# Mutating a minibinder against a tyrosine-type recombinase/integrase

Our target is a tyrosine-type recombinase/integrase from an Acidobacteriota bacterium.

Target sequence: MPTESSKTIDQNAKNFLTTSEMKKFLAAARKSRHGVRNFCLMLTAYRHGLRVSELVDIRLKDLDLETGRLYVRRLKGSLSTHQPIEGDELRAIRAWLRERENYPNSSSNYLYLSERGPMTRQSINYLVEQTGKRAKLNFKVNPHMLRHSTGYYLANKGCDTRLIQDYLGHKNITHTVRYTRTAAHRFEGLWR

Starting binder: DDDDDDKKLLKLLKKLKKEVKKEKDDGDIKAVDVAFDVFDSVKSGEFNDKSLQKLLDIMEAFETGKEYNPDVKIVAFAVFSFWMDAL

Predicted structure:
Amino acid sequence: MPTESSKTIDQNAKNFLTTSEMKKFLAAARKSRHGVRNFCLMLTAYRHGLRVSELVDIRLKDLDLETGRLYVRRLKGSLSTHQPIEGDELRAIRAWLRERENYPNSSSNYLYLSERGPMTRQSINYLVEQTGKRAKLNFKVNPHMLRHSTGYYLANKGCDTRLIQDYLGHKNITHTVRYTRTAAHRFEGLWR
Amino acid sequence: DDDDDDKKLLKLLKKLKKEVKKEKDDGDIKAVDVAFDVFDSVKSGEFNDKSLQKLLDIMEAFETGKEYNPDVKIVAFAVFSFWMDAL
């Protein structure tokens, strides 16, 4: 039976997607117009816990497809890391890069493009919301929820809070600590 | 604004704790106590992994058909979101 507290806590108190909900969300992204890009983009955001500003700022040089690594450049004052790219994400990135060659601005250094140039934060916010609607989720989806979903997955995998903080780019990390905490090998196997 | 969100969540936790005690459902009482522990752990800066794991176990039980007060489910999700925002 609902109580007065449930009436003051709106349906948006849940601020992440479970593994089942994320599967539906990603499947919906693949079925959309520009599905190869959108699937790759949403998968990248989820696997690396990206803020929307970080996602739109990914450069081609941040990818190392030979070793399966992404340099995740975080916002100022946050910990940047090198993270592994697992096989399914690597395949999605390669598929997107092939399609990307046909975009008008394919000479751009930015990974994610629209037909009008590098994707904007506004376009990503819109795509995420529309993808959630297509997935028939009972709540509005925004990019921050994808990042929280990364944390939810890692916590359920048994990762301690410090590992999750470092992976997600925790603020308040001093420069002297960064070298020991940013290496990709720390994050090996998290998505296997 | 962050202070306001913290105060709102704390008020809800306190209110819900009183409500579940009146209902005398041991599962709901335990779940609210775990949610409080996680909330307090975040506020202190401790980020206690054992408390978080207890919350995650309870939230997993939501999916397996174990019955909980709907408000307890909402608060558990809200406290996990609070933990994530504070990381």

Every structure and every effect on binding here comes from computation rather than measurement.

## M59Y/F80Q

If we make M59Y/F80Q, the binder is predicted to bind far worse. In the starting design, M59 and F80 both rest against the target's F16 and Y152. The variant has no reliable placement, so we cannot inspect its contacts. Plausibly, this aromatic patch objects to a polar glutamine, a bulkier tyrosine, or both.

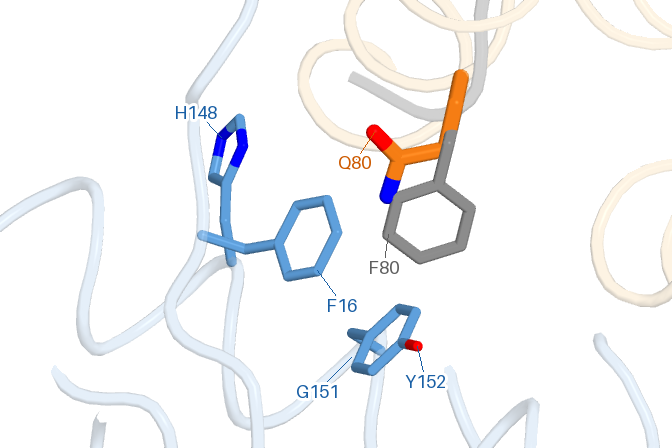
F80Q beside the target's F16, H148, G151 and Y152, with the old side chain gray, the new one orange and target residues blue. These views use one predicted model apiece and draw its polar contacts as dashes; a bond that most other predictions lack is treated as absent in the text.

## L56I/P70N

L56I/P70N appears inconsequential for predicted binding. Isoleucine, equally hydrophobic, covers the same target residues as leucine: Y152, A155 and N156. Binder position 70 makes no lasting contact either way. The binder's E60 gains a hydrogen bond to Y152 and touches N156, but the starting design remains the current lead.

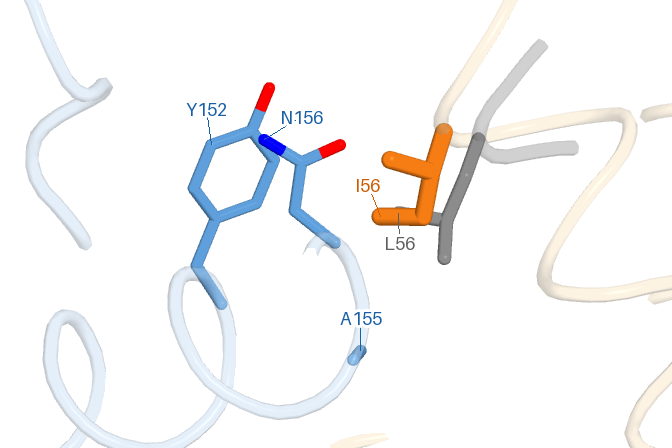
L56I with the target's Y152, A155 and N156.

## K22E/F47Y/D71N

If the binder undergoes K22E/F47Y/D71N, we expect its complex to form much less readily. Originally, loop residue F47 leans on the target's T161, D71 grazes its P2, and K22 has no stable partner. The added hydroxyl at 47 could be responsible, but with no dependable model of the complex, we cannot separate the mutations.

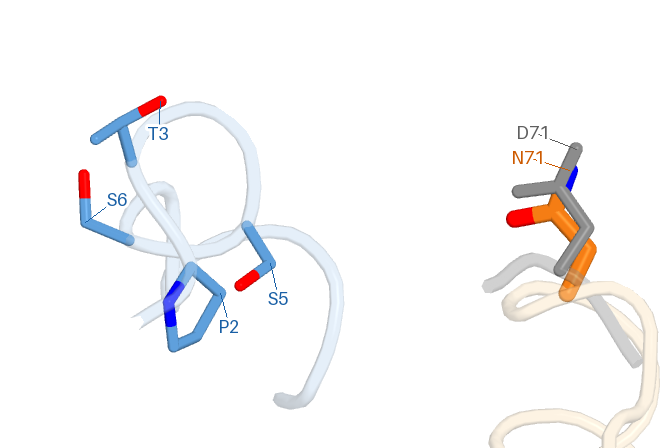
D71N with the target's P2, T3, S5 and S6.

## F80Y/D85Q

With F80Y/D85Q, the binder is predicted to bind far worse. Before mutation, F80 meets the target's F16 and Y152, while D85, also on helix 4, hydrogen-bonds to the target's H144 and H148. Again no convincing placement emerges. Perhaps a hydroxyl does not fit at 80, or the histidines prefer a short carboxylate to a longer amide.

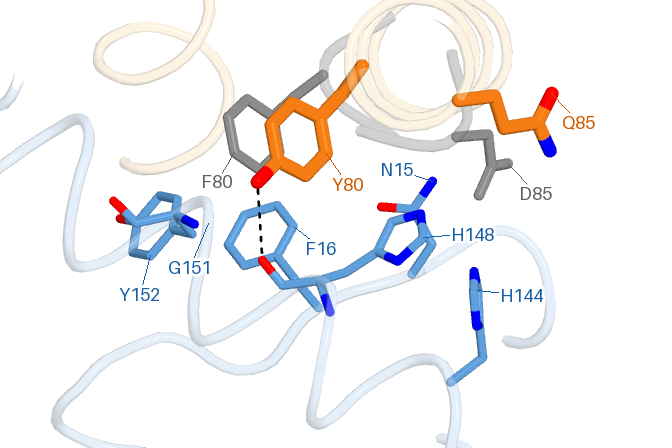
F80Y/D85Q with the target's N15, F16, H144, H148, G151 and Y152.

## F62I/L87V

F62I/L87V looks neutral for computed binding. Binder position 62 stays out of the interface. At the binder's tip, L87 contacts the target's T161, I164 and Q165; the smaller valine keeps Q165 and meets H170, adding a backbone hydrogen bond there. The binder's S81 loses its bond to the target's A13 backbone. Gains and losses may cancel, and we keep the current lead.

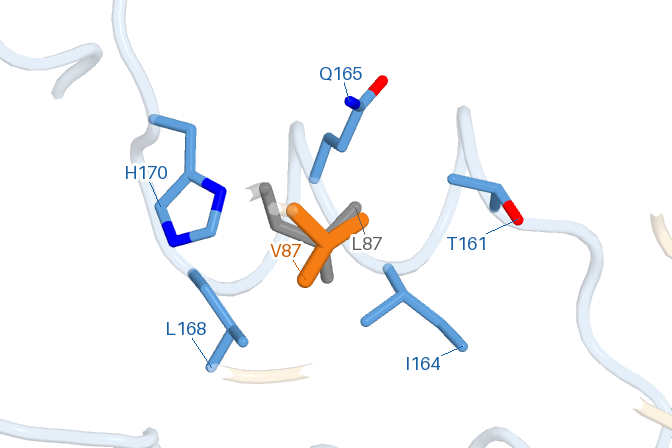
L87V with the target's T161, I164, Q165, L168 and H170.

## L56I/N69A

If the binder undergoes L56I/N69A, its complex is predicted to form more readily, and this becomes the current lead. As before, I56 sits against the target's Y152, A155 and N156, and the binder's E60 engages Y152 and N156. The binder's F77 also reaches the target's T18, while D85 loses its bond to H148.

Loop position 69 has no persistent contact with either side chain. Since L56I was neutral alongside P70N, the partner mutation may matter indirectly, but the contacts do not explain how.

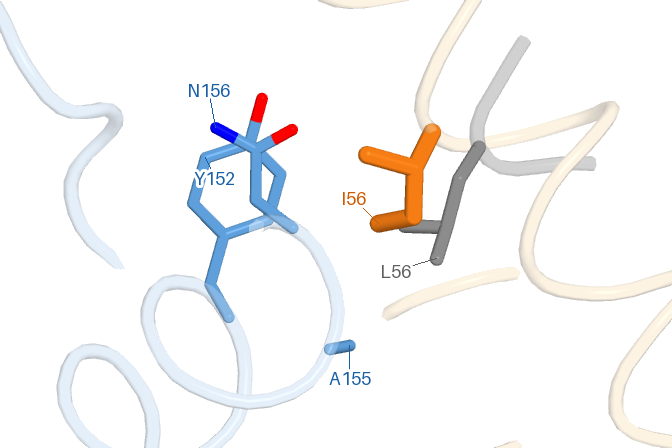
L56I among the target's Y152, A155 and N156.

## Q53H/F77Y

Make Q53H/F77Y, and the binder is expected to bind better. On helix 3, Q53 only brushes the target's A155 and G158, whereas histidine lies against G158 and hydrogen-bonds to the C159 backbone. Glycine leaves the main chain exposed, which should suit a flat, polar ring. Y77 keeps phenylalanine's contacts with the target's K14, F16 and T18. Histidine offers the more visible explanation, though neither mutation is tested alone. We carry both forward.

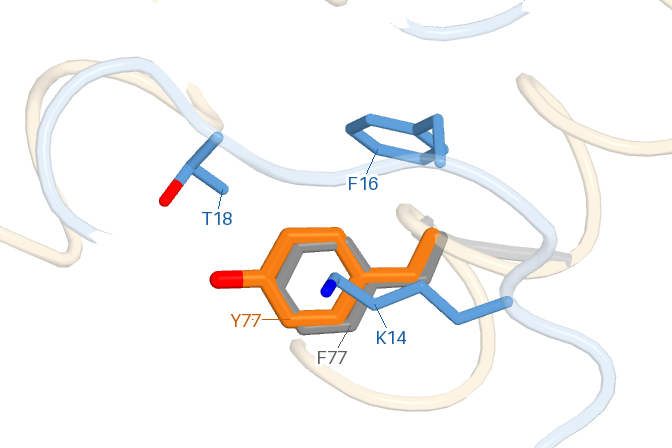
F77Y with the target's K14, F16 and T18.

## K15E/E19D

K15E/E19D appears to leave predicted binding unchanged. Both positions lie on the binder's helix 1. K15 skims the target's S5, and glutamate gives up even that; position 19 has no regular partner before or after. These charges are probably too peripheral to matter, and the current lead stays.

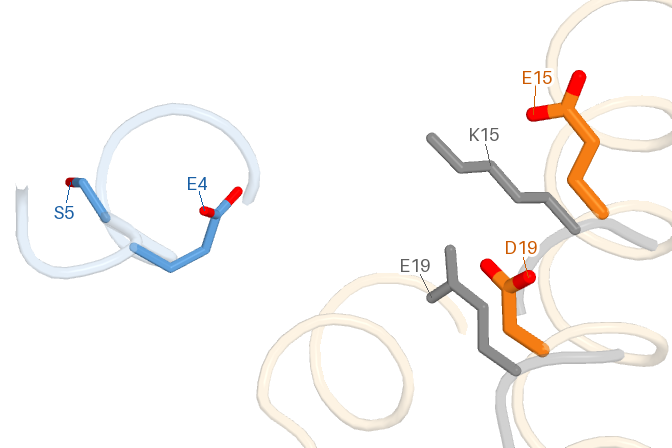
K15E/E19D with the target's E4 and S5.

## F47L/E63D

With F47L/E63D, the modelled complex forms much less readily. Leucine retains the contact with the target's T161 and adds R162. The binder's E63 hydrogen-bonds to the target's T18 and S20, but aspartate, one carbon shorter, holds neither. The binder shifts, and new contacts along helix 4 do not rescue it. Lost reach at 63 is a reasonable suspect, as is the lost ring at 47.

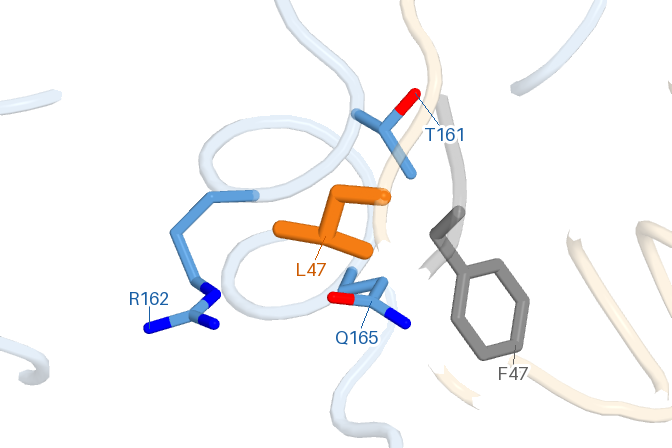
F47L with the target's T161, R162 and Q165, the old binder laid onto the new pose.

## W83S/L87T

If we introduce W83S/L87T, predicted binding is far worse. The binder's W83 rests on the target's T161, and L87 touches Q165 while bonding to H170 through its backbone. Serine merely grazes H170, and threonine hardly reaches the target's R51 and K171. The binder moves, and its H53 loses both G158 and C159. Small polar side chains probably cannot replace this much hydrophobic surface.

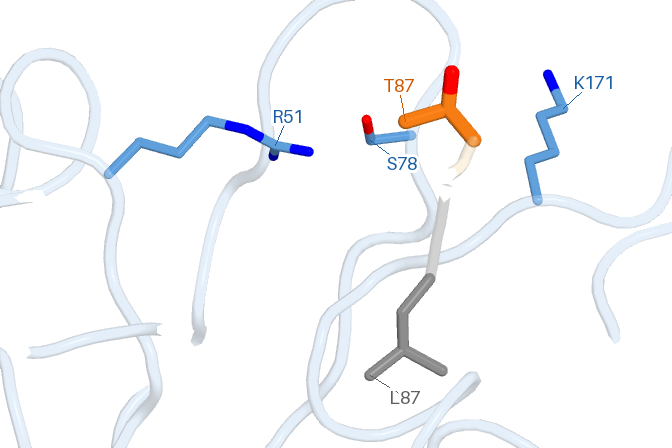
L87T with the target's R51, S78 and K171, the old binder laid onto the new pose.

## D49T/E60N/D71N

D49T/E60N/D71N appears beneficial to predicted binding, and it becomes the current lead. The binder's D49 hydrogen-bonds to the side chain and backbone of the target's T161, but sits beside another negative charge, the target's D160. Threonine preserves those bonds and the D160 contact without the like charge, which should relieve repulsion.

Farther along helix 3, E60 bonds to the target's Y152. Asparagine, which can both donate and accept, bonds to Y152 and N156. Position 71 has no settled contact before or after.

The pose also shifts. The binder's L52 reaches T161, and F47 now bonds to T161 through its backbone and leans on Q165 instead. M59 loses Y152, and E63 loses its bond to T18. The credit belongs to the combination.

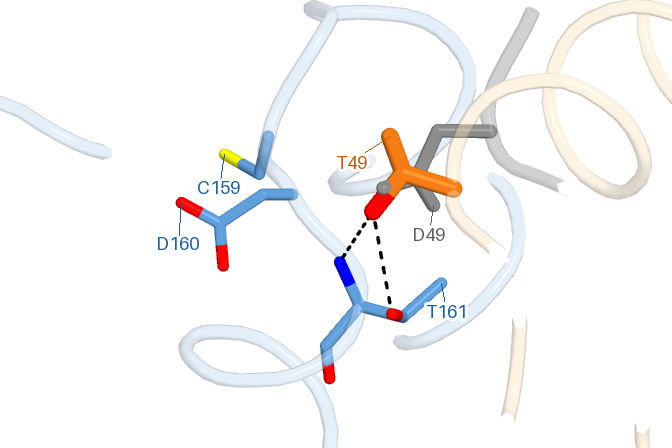
D49T with the target's C159, D160 and T161.

## M59V/N60K/W83E

If the binder undergoes M59V/N60K/W83E, its complex is expected to form less readily, so the current lead stands. Valine still touches the target's F16. Lysine keeps the bond to N156 but drops the one to Y152. Where tryptophan covers T161 and I164, glutamate scarcely reaches T161. The binder's E63 also loses a salt bridge to the target's K14. Reduced packing at 83 may contribute, as it may have with serine.

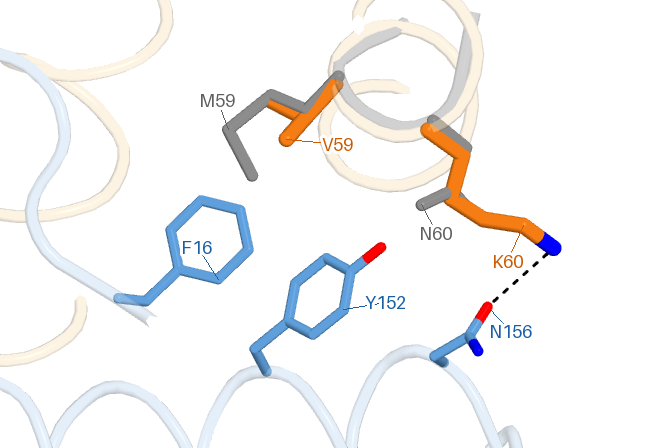
N60K and M59V with the target's F16, Y152 and N156.

## H53W/F80H

With H53W/F80H, the binder is predicted to bind far worse, and it has no trustworthy placement. Tryptophan may be too large for histidine's spot by the target's G158 and C159. And this is another more polar replacement for F80, facing the target's F16 and Y152. Either mutation could be responsible.

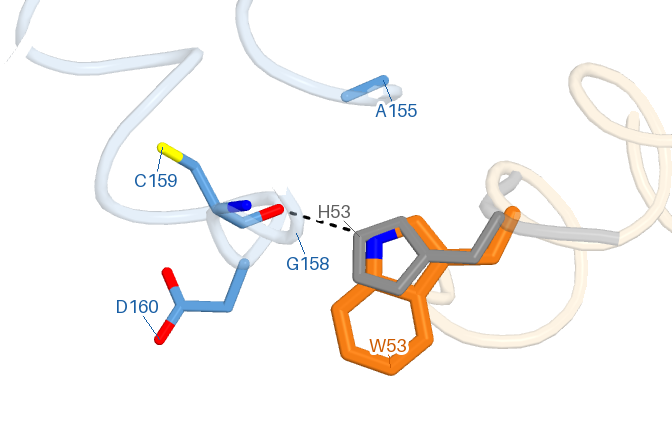
H53W with the target's A155, G158, C159 and D160.

## I74N/L87V

I74N/L87V seems immaterial to computed binding. Asparagine still touches the target's I9, suggesting that position 74 need not be hydrophobic. Valine retains leucine's contacts with the target's Q165, L168 and H170. The binder's D85 gains a bond to H144, but the current lead is unchanged.

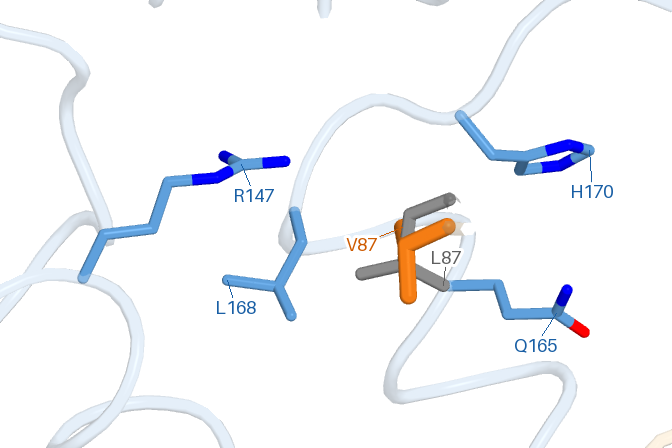
L87V with the target's R147, Q165, L168 and H170.

## K8P/L12A

If the binder undergoes K8P/L12A, its complex is predicted to form about as readily. Neither helix 1 position holds on to the target, before or after. Proline can disrupt a helix, so this result need not mean that folding is unaffected. We leave both mutations behind.

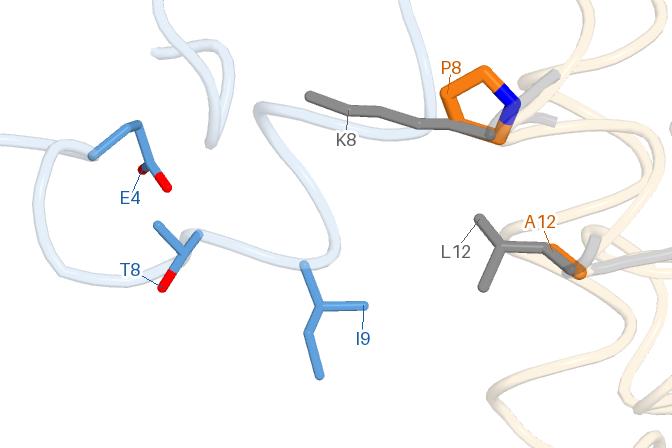
K8P/L12A with the target's E4, T8 and I9.

## What this target wants from a binder

The best design carries D49T/Q53H/L56I/E60N/N69A/D71N/F77Y. It is predicted to bind far better than the start, with a confidently modelled interface.

Final binder: DDDDDDKKLLKLLKKLKKEVKKEKDDGDIKAVDVAFDVFDSVKSGEFNTKSLHKLIDIMNAFETGKEYAPNVKIVAYAVFSFWMDAL

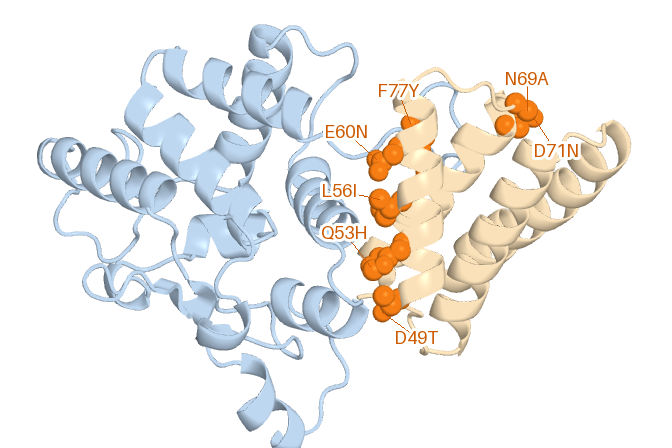
The final complex, with the target pale blue, the binder pale orange and side chains that differ from the start as orange spheres.

The predictions favor a binder that works through helices 3 and 4, though our mutations come in groups, so each preference is an inference.

On helix 3, they favor an uncharged hydrogen-bonding residue at 49, beside the target's D160 and T161, and histidine at 53 for the C159 backbone. Hydrophobic side chains at 52, 56 and 59 cover the target's A155, Y152 and F16. Asparagine at 60 links Y152 and N156, and glutamate at 63 reaches K14. Just before this helix, the favored designs keep F47.

On helix 4, they favor an aromatic ring at 77 and phenylalanine at 80, both against the target's F16. Tryptophan at 83 covers T161 and I164, and methionine at 84 lies by H148, G151 and L168. The binder's S81 and D85 supply hydrogen bonds to N15 and H148. Leucine or valine serves at 87, while the helix 1 positions 8, 12, 15 and 19 seem to matter little.

The predictions argue against a negative charge beside the target's D160, a shorter acid at binder position 63, and small or charged replacements for W83. Above all, they favor leaving F80 alone: every variant that changes it, always with another mutation, loses a reliable modelled complex.